# Side-chain chemistry at a minibinder interface with N5-carboxyaminoimidazole ribonucleotide mutase

A surface that mixes nonpolar side chains with histidines and charged groups poses a double problem: a binder must cover the greasy parts without stranding polar atoms away from water. Such a site on bacterial N5-carboxyaminoimidazole ribonucleotide mutase was the target of a three-helix, 68-residue minibinder. All structures and outcomes here were computed predictions, untested by experiment.

Target sequence: MDSIKPIVLIMMGSDSDYDIMQETGNVLESFGVAYKMLITSAHKTPIETVEYIRKYEDEGVEVFICGAGMAAHLAGVTASYTLMPVIGVPLNSTSSTLGGIDALLSTLQMPGGIPVATMAIGKAGAKNAAIFAVQILAKKYPYLQSRLQEYRDGLRNDLAGKGKRLQ

Starting binder: DREALEERVVAHTRRLAEGMTIEELERLASMTRALVRRSEREGNEEASVAHTRIMDPFLEAIERKAAQ

Predicted complex (target, then binder):
């Protein structure tokens, strides 16, 4: 099972983030993009986190997606230790009093020159992170362009169907 | 082996730092220093030392480039 070389690495800060970040994995799978998911704490275990970044980049990862909770630095640390694109998904922590705004702010406040592409808080952001990763990869892998078009066509057809039902 | 793990990480960071400007390196060092200070405030000495270890290649590169 681990013989597949992932193109996207999904990292998250805790077990509690898994259900939301599984949305990212589900979308990547639907596009046929190889990925791996793992849990790591950039704050508590930074050496291990940087080694994951190094190892999986050496194995062929081209995009990193990081789910980060309250005051989490996972996306920022990842962006510091790779030249590959890093996409941040701010997550609402169970201990957060701000509904994930603190995670959003920590992801957005990268120094100039070291960006994180920050998505919306939570499940919508997790889904859009995967789609954005596919858009990046489609510049290198043109067959993903057709799959993105099919995805967009499906959104239009779904909205049209909902409108007819309400009429 | 922990020491071998840390050496691989440090070597990787050195390779990245070689291609960076002093300005970029200073920004990365500043961000990492904030993580060191947070770990110290939380009493997490192991994390503080680890953050310092991975910051050192940025500081070394600044010194080398400034001496040129």
């Amino acid at each position: 099972m681990d013989s597949i070389k992932p193109i996207v690495l999904i990292m998250m800060g805790s077990d509690s983030d898994y259900d939301i970040m599984q949305e990212t994995g589900n979308v990547l799978e639907s596009f046929g993009v190889a990925y791996k998911m793992l849990i790591t704490s950039a704050h508590k275990t930074p050496i291990e986190t940087v080694e994951y970044i190094r190892k999986y980049e050496d194995e062929g990862v081209e995009v990193f997606i990081c789910g980060a909770g309250m005051a989490a630095h996972l996306a920022g640390v990842t962006a510091s230790y790779t030249l590959m694109p890093v996409i941040g998904v701010p997550l609402n922590s169970t201990s957060s009093t701000l509904g994930g705004i603190d995670a959003l702010l920590s992801t957005l406040q990268m120094p100039g020159g070291i960006p994180v592409a920050t998505m919306a808080i939570g499940k919508a952001g997790a889904k859009n992170a995967a789609i954005f990763a596919v858009q990046i990869l489609a510049k290198k892998y043109p067959y993903l362009q057709s799959r993105l078009q099919e995805y967009r066509d499906g959104l239009r057809n779904d909205l049209a169907g909902k409108g007819k039902r309400l009429q | 082996d922990r020491e071998a793990l840390e050496e691989r990480v440090v070597a990787h960071t050195r390779r990245l730092a070689e291609g960076m400007t002093i300005e970029e390196l200073e920004r990365l060092a500043s961000m990492t220093r904030a993580l060191v200070r947070r770990s110290e405030r939380e009493g997490n000495e192991e994390a503080s030392v680890a953050h310092t270890r991975i910051m050192d290649p940025f500081l070394e590169a600044i010194e080398r480039k400034a001496a040129q």

Each mutant was made from, and compared with, the best design so far, called the baseline. Mutated residues always belong to the binder.

## Around target Tyr81 and His43

Our model suggested that glutamate in place of Leu16 hindered recognition of the target. The leucine, in helix 1, had rested against target Tyr81, and the mutant could not be placed reliably. A carboxylate was probably a poor substitute for a nonpolar cover on that ring.

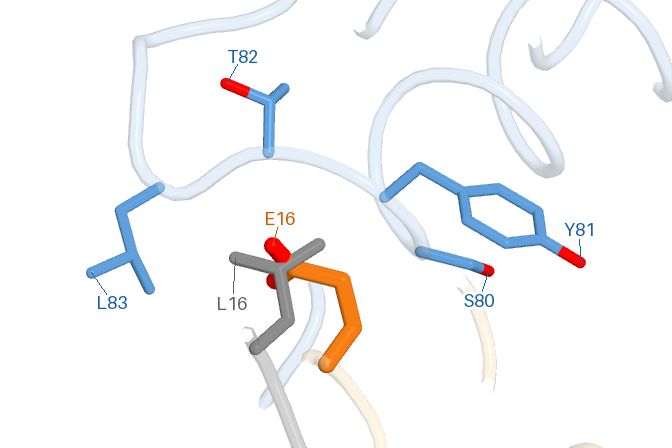
Glutamate (orange) in place of Leu16 (gray), with target residues, including Ser80 and Tyr81, in blue. Here and below, any dashes link polar atoms that lie close in one sampled model; some don't hold up in repeat predictions, and the text doesn't count them.

With methionine in place of His51, predicted recognition was poorer. From helix 3, the histidine had hydrogen-bonded to the backbone of target His43 and touched target Pro46. No dependable complex emerged, perhaps because a methionine side chain cannot donate that bond.

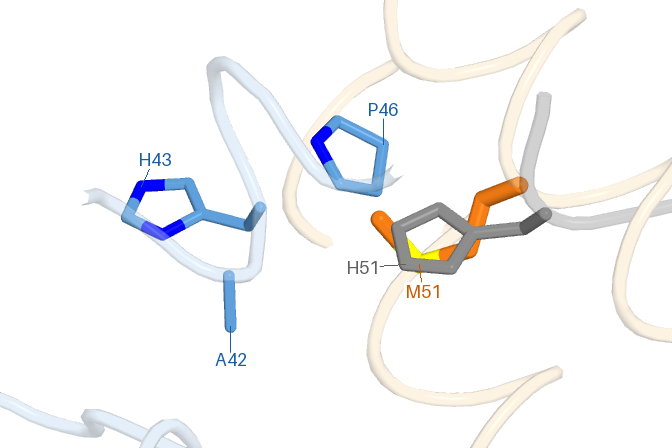
Methionine in place of His51, beside target Ala42, His43 and Pro46.

The mutant with arginine in place of Ser39 underperformed the baseline in modelled binding. This helix 2 serine had only grazed target His43. A long, charged replacement may have crowded the target loop, although the mutant's position was too uncertain to tell.

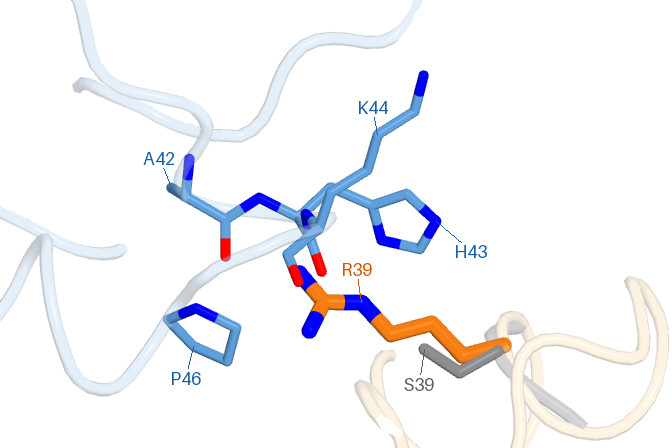
Arginine in place of Ser39, overlaid on the earlier pose near target His43 and Lys44.

For predicted binding, glycine in place of Leu16, proline in place of Glu42 and methionine in place of Ala50 were together highly detrimental. The original residues had contacted target Tyr81, His43 and the Pro46–Ile47 pair, respectively, and no clear arrangement replaced theirs. Glycine and proline can destabilize helices and methionine adds bulk, but their effects could not be separated.

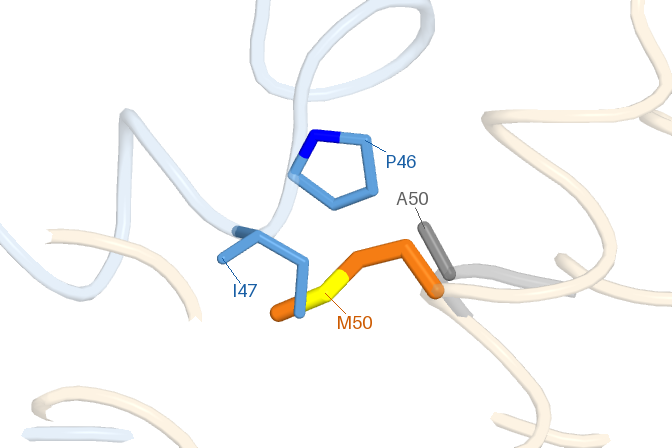
Methionine in place of Ala50, overlaid on the earlier pose near target Pro46 and Ile47.

Our model suggested that glutamate in place of Leu16 with arginine in place of Ser39 greatly hindered recognition. Each had been unfavorable alone, and the pair gave no trustworthy structure. Disturbances beside target Tyr81 and His43 apparently compounded one another.

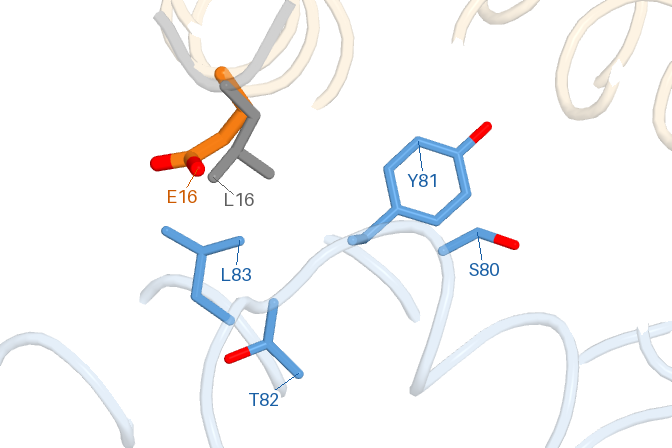
Glutamate in place of Leu16, overlaid on the earlier pose near target Ser80 and Tyr81.

## The target's Ile47 helix and Ser80 edge

With leucine in place of Arg2 and tyrosine in place of Val9, predicted recognition was much poorer. In helix 1, the arginine had formed a salt bridge with target Glu48, while the valine nestled among target Ile47, Val50 and Glu51. The lost charge, the bulky ring or both could explain why the mutant found no settled position.

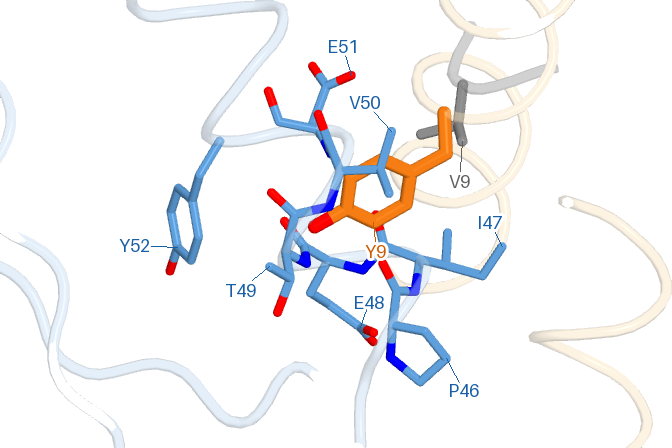
Tyrosine in place of Val9, overlaid on the earlier pose near target Ile47, Val50 and Glu51.

The mutant with valine in place of Ile54 outperformed the baseline in computed binding and was carried forward. The shorter helix 3 side chain kept target Ile47 and Tyr81 but released Pro46, while binder Arg53 gained contact with target Ile47. Removing a methyl group may have let the helix settle differently.

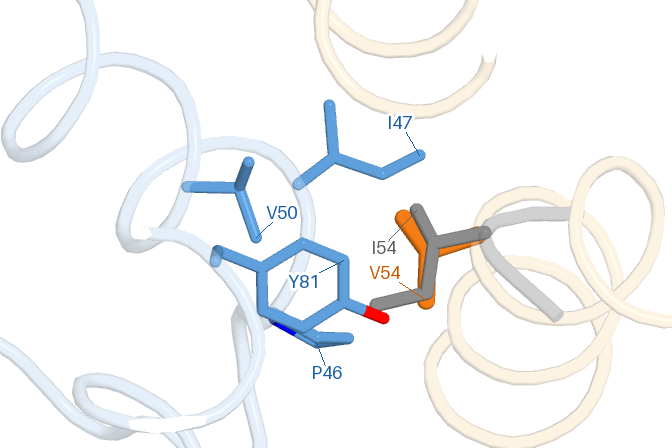
Valine in place of Ile54, among target Pro46, Ile47, Val50 and Tyr81.

For predicted binding, alanine in place of Glu6 was detrimental. The glutamate had lain against target Ile47, and without it the complex was poorly defined. Charged residues can pack through their methylene groups, and alanine was probably too short to do the same.

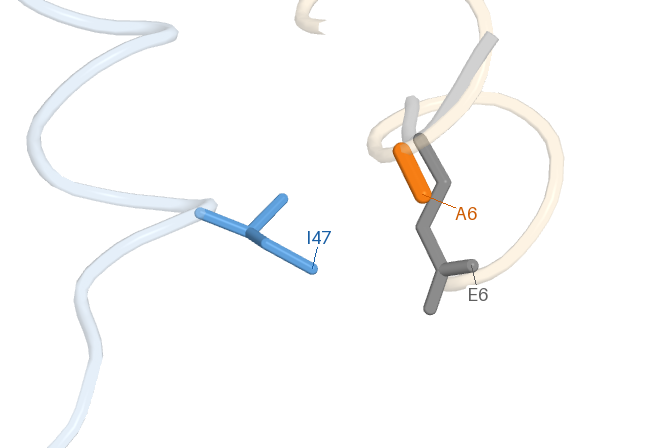
Alanine in place of Glu6, beside target Ile47.

Our model suggested that isoleucine in place of Val9 with glutamate in place of Met20 severely hindered recognition. The valine had fitted against target Ile47, Val50 and Glu51, whereas the loop methionine only brushed target Ser80. Without a reliable structure, crowding and an ill-placed charge both remained possible causes.

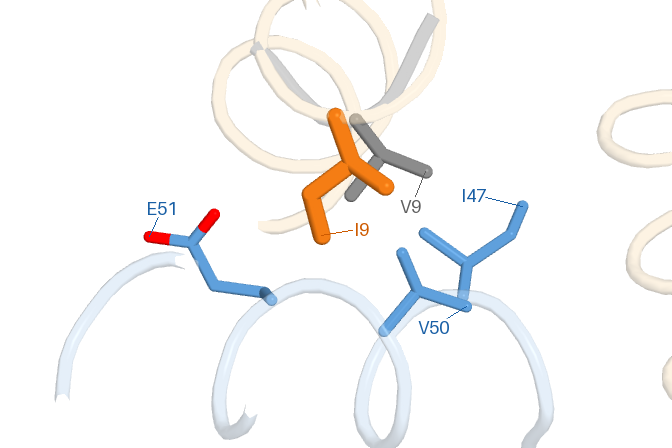
Isoleucine in place of Val9, overlaid on the earlier pose near target Ile47, Val50 and Glu51.

With methionine in place of Leu28, predicted recognition was poorer. This helix 2 leucine had spanned target Ser80 and Ile114. Both side chains are nonpolar, and the mutant's uncertain placement left the decline unexplained.

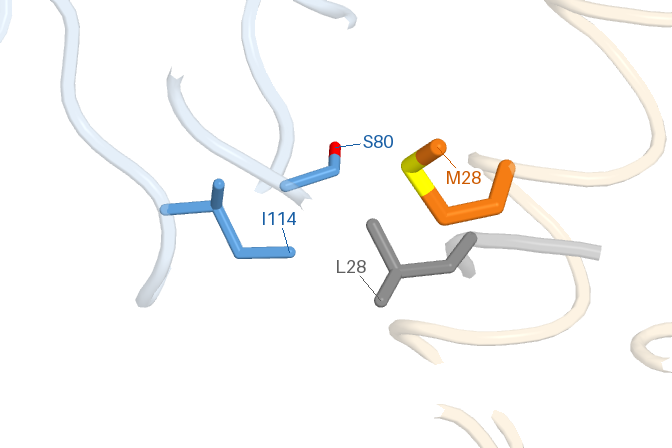
Methionine in place of Leu28, beside target Ser80 and Ile114.

## Target His43, His73 and their surroundings

The mutant with glutamate in place of Arg38 and leucine in place of Val54 outperformed the baseline in modelled binding and replaced it. The arginine had hydrogen-bonded to target His43 and the Ala71 backbone; glutamate bonded to target His73 instead. Leucine kept target Ile47 and exchanged Tyr81 for Pro46. Binder His12 lost its bond to the target Tyr81 backbone, and binder Arg53 left target Ile47. Neither mutation could be credited alone.

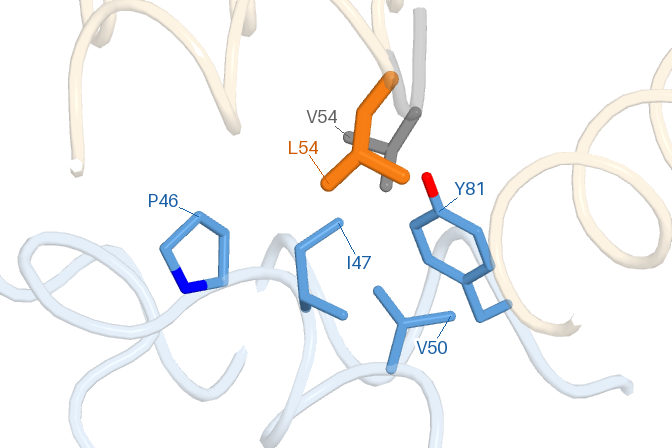
Leucine in place of Val54, among target Pro46, Ile47, Val50 and Tyr81.

For predicted binding, asparagine in place of His51 was detrimental. The amide preserved the bond to the target His43 backbone and the contact with Pro46, but no longer packed against His43. Helix 1 gained contacts with target Tyr81 while losing others with Glu51 and Arg54, including the salt bridge from binder Arg8. That exchange may have been unfavorable.

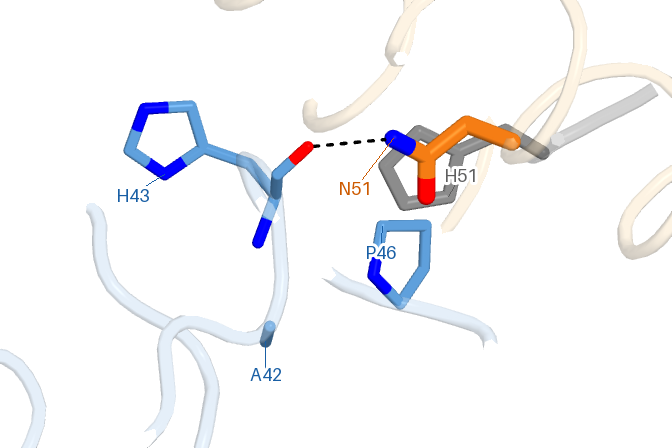
Asparagine in place of His51, beside target Ala42, His43 and Pro46.

Our model suggested that phenylalanine in place of Leu35 scarcely affected recognition, and the baseline stood. The leucine had touched target His73; the ring also reached His43 and Val77, and binder Met31 gained contact with target Val77. Loss of the bond from binder Glu38 to target His73 may have offset this packing.

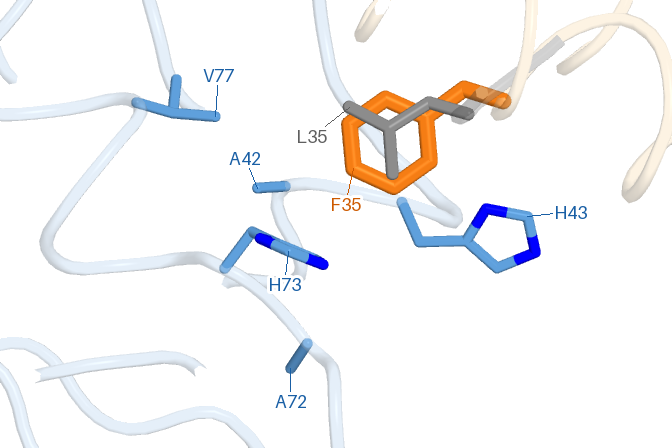
Phenylalanine in place of Leu35, among target His43, His73 and Val77.

With leucine in place of Arg27 and tyrosine in place of Ala47, predicted recognition was far poorer. Leucine retained contact with target Pro111, and tyrosine touched target His43 as well as Lys44, but binder Ala50 lost target Ile47. The ring may have displaced helix 3, though these modest changes hardly explained so large a decline.

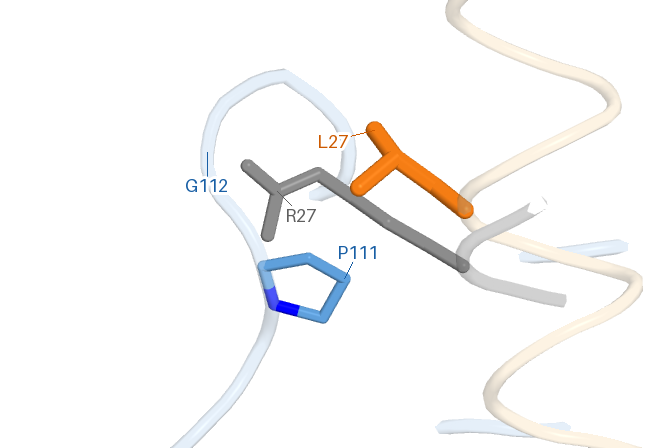
Leucine in place of Arg27, beside target Pro111 and Gly112.

The mutant combining methionine in place of Leu28, phenylalanine in place of Leu35 and asparagine in place of His51 outperformed the baseline in computed binding, and all three were retained. Methionine kept target Ser80, leaving target Ile114 to binder Glu24. The ring lay among target Ala42, His43, His73 and Val77, and asparagine maintained the backbone bond. Binder His12 and Thr13 gained packing and a hydrogen bond, respectively, with target Tyr81, although binder Glu38 lost its bond to target His73 and binder Glu42 its packing against target His43.

None of these mutations had helped singly, with methionine tested on an earlier baseline. Their effects therefore seemed interdependent; notably, binder Arg8 kept the salt bridge it had lost with asparagine alone.

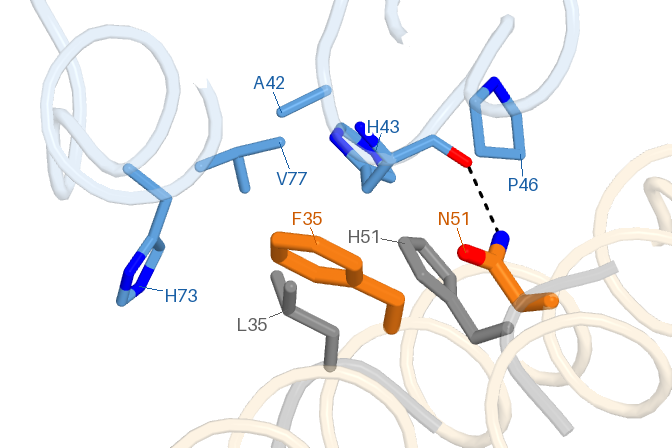
Phenylalanine in place of Leu35 and asparagine in place of His51, near target His43, Pro46, His73 and Val77.

## Across the site from target Tyr81 to His43

For predicted binding, alanine in place of Thr13, glutamate in place of Phe35 and phenylalanine in place of Leu54 were jointly very detrimental. They removed a hydroxyl bonded to target Tyr81, put charge where a ring had met target His73 and Val77, and added bulk beside target Pro46 and Ile47. Any of these might explain the lack of a well-defined complex.

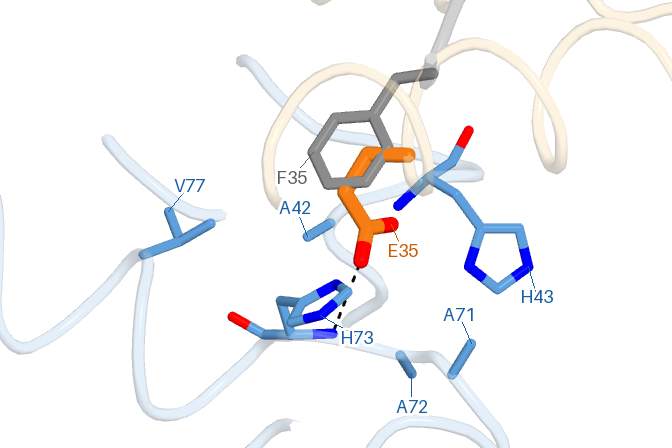
Glutamate in place of Phe35, among target Ala42, His43, His73 and Val77.

Our model suggested that valine in place of Leu16 with arginine in place of Glu38 enhanced recognition, and both were kept. Valine preserved nonpolar contact with target Tyr81. The glutamate, no longer bonded to target His73, had merely touched target His43, whereas the restored arginine also hydrogen-bonded to it. That bond plausibly helped, but its contribution was not isolated.

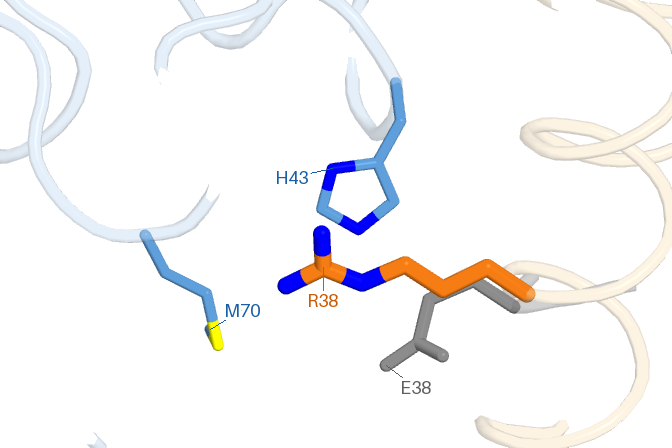
Arginine in place of Glu38, beside target His43 and Met70.

With methionine in place of Leu5 and threonine in place of Phe35, predicted recognition was much poorer. Methionine kept target Ile47 and Glu51 and added Glu48. Threonine reached target His43 but gave up Ala42, His73 and Val77. This lost packing was the likelier cause, although the methionine could not be excluded.

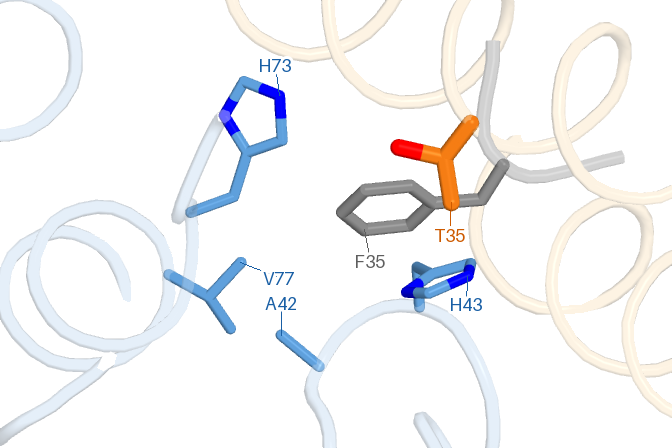
Threonine in place of Phe35, near target Ala42, His43, His73 and Val77.

## The whole interface

The best design carried Val16, Met28, Phe35, Asn51 and Leu54, and its predicted binding was far better than that of the start.

Final binder: DREALEERVVAHTRRVAEGMTIEELERMASMTRAFVRRSEREGNEEASVANTRLMDPFLEAIERKAAQ

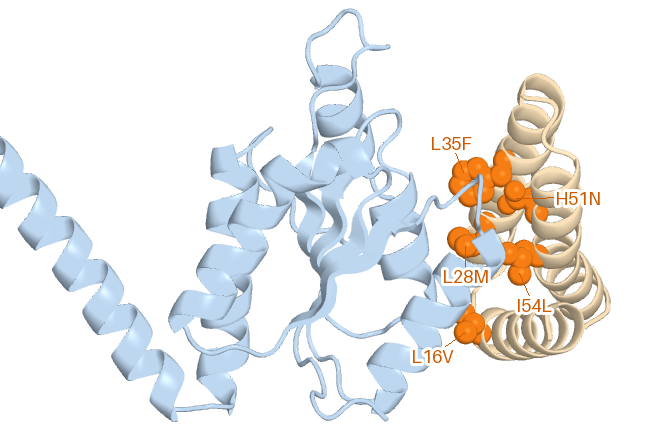
The final complex, with the target pale blue, the binder pale orange and side chains that differ from the start as orange spheres.

The predictions favored compact nonpolar side chains at binder positions 9, 50 and 54 around target Ile47, supported by binder Leu5 and Glu6. Target Tyr81 suited an aliphatic residue at binder position 16 and a hydroxyl at 13. Near target His43 and His73, the preferred binder offered a hydrogen-bond donor at 51, polar partners in Arg38 and Glu42, and an aromatic ring at 35, which came out ahead only alongside Met28 and Asn51. Binder Arg2 and Arg8 supplied salt bridges to target Glu48 and Glu51.

The predictions disfavored glutamate at binder position 16, arginine at 39, alanine at 6 and methionine at 51. With less certainty, because these mutations came in combinations, they also argued against enlarging positions 9, 47 or 50, placing a small polar or acidic residue at 35, and introducing glycine or proline into the contacting helices.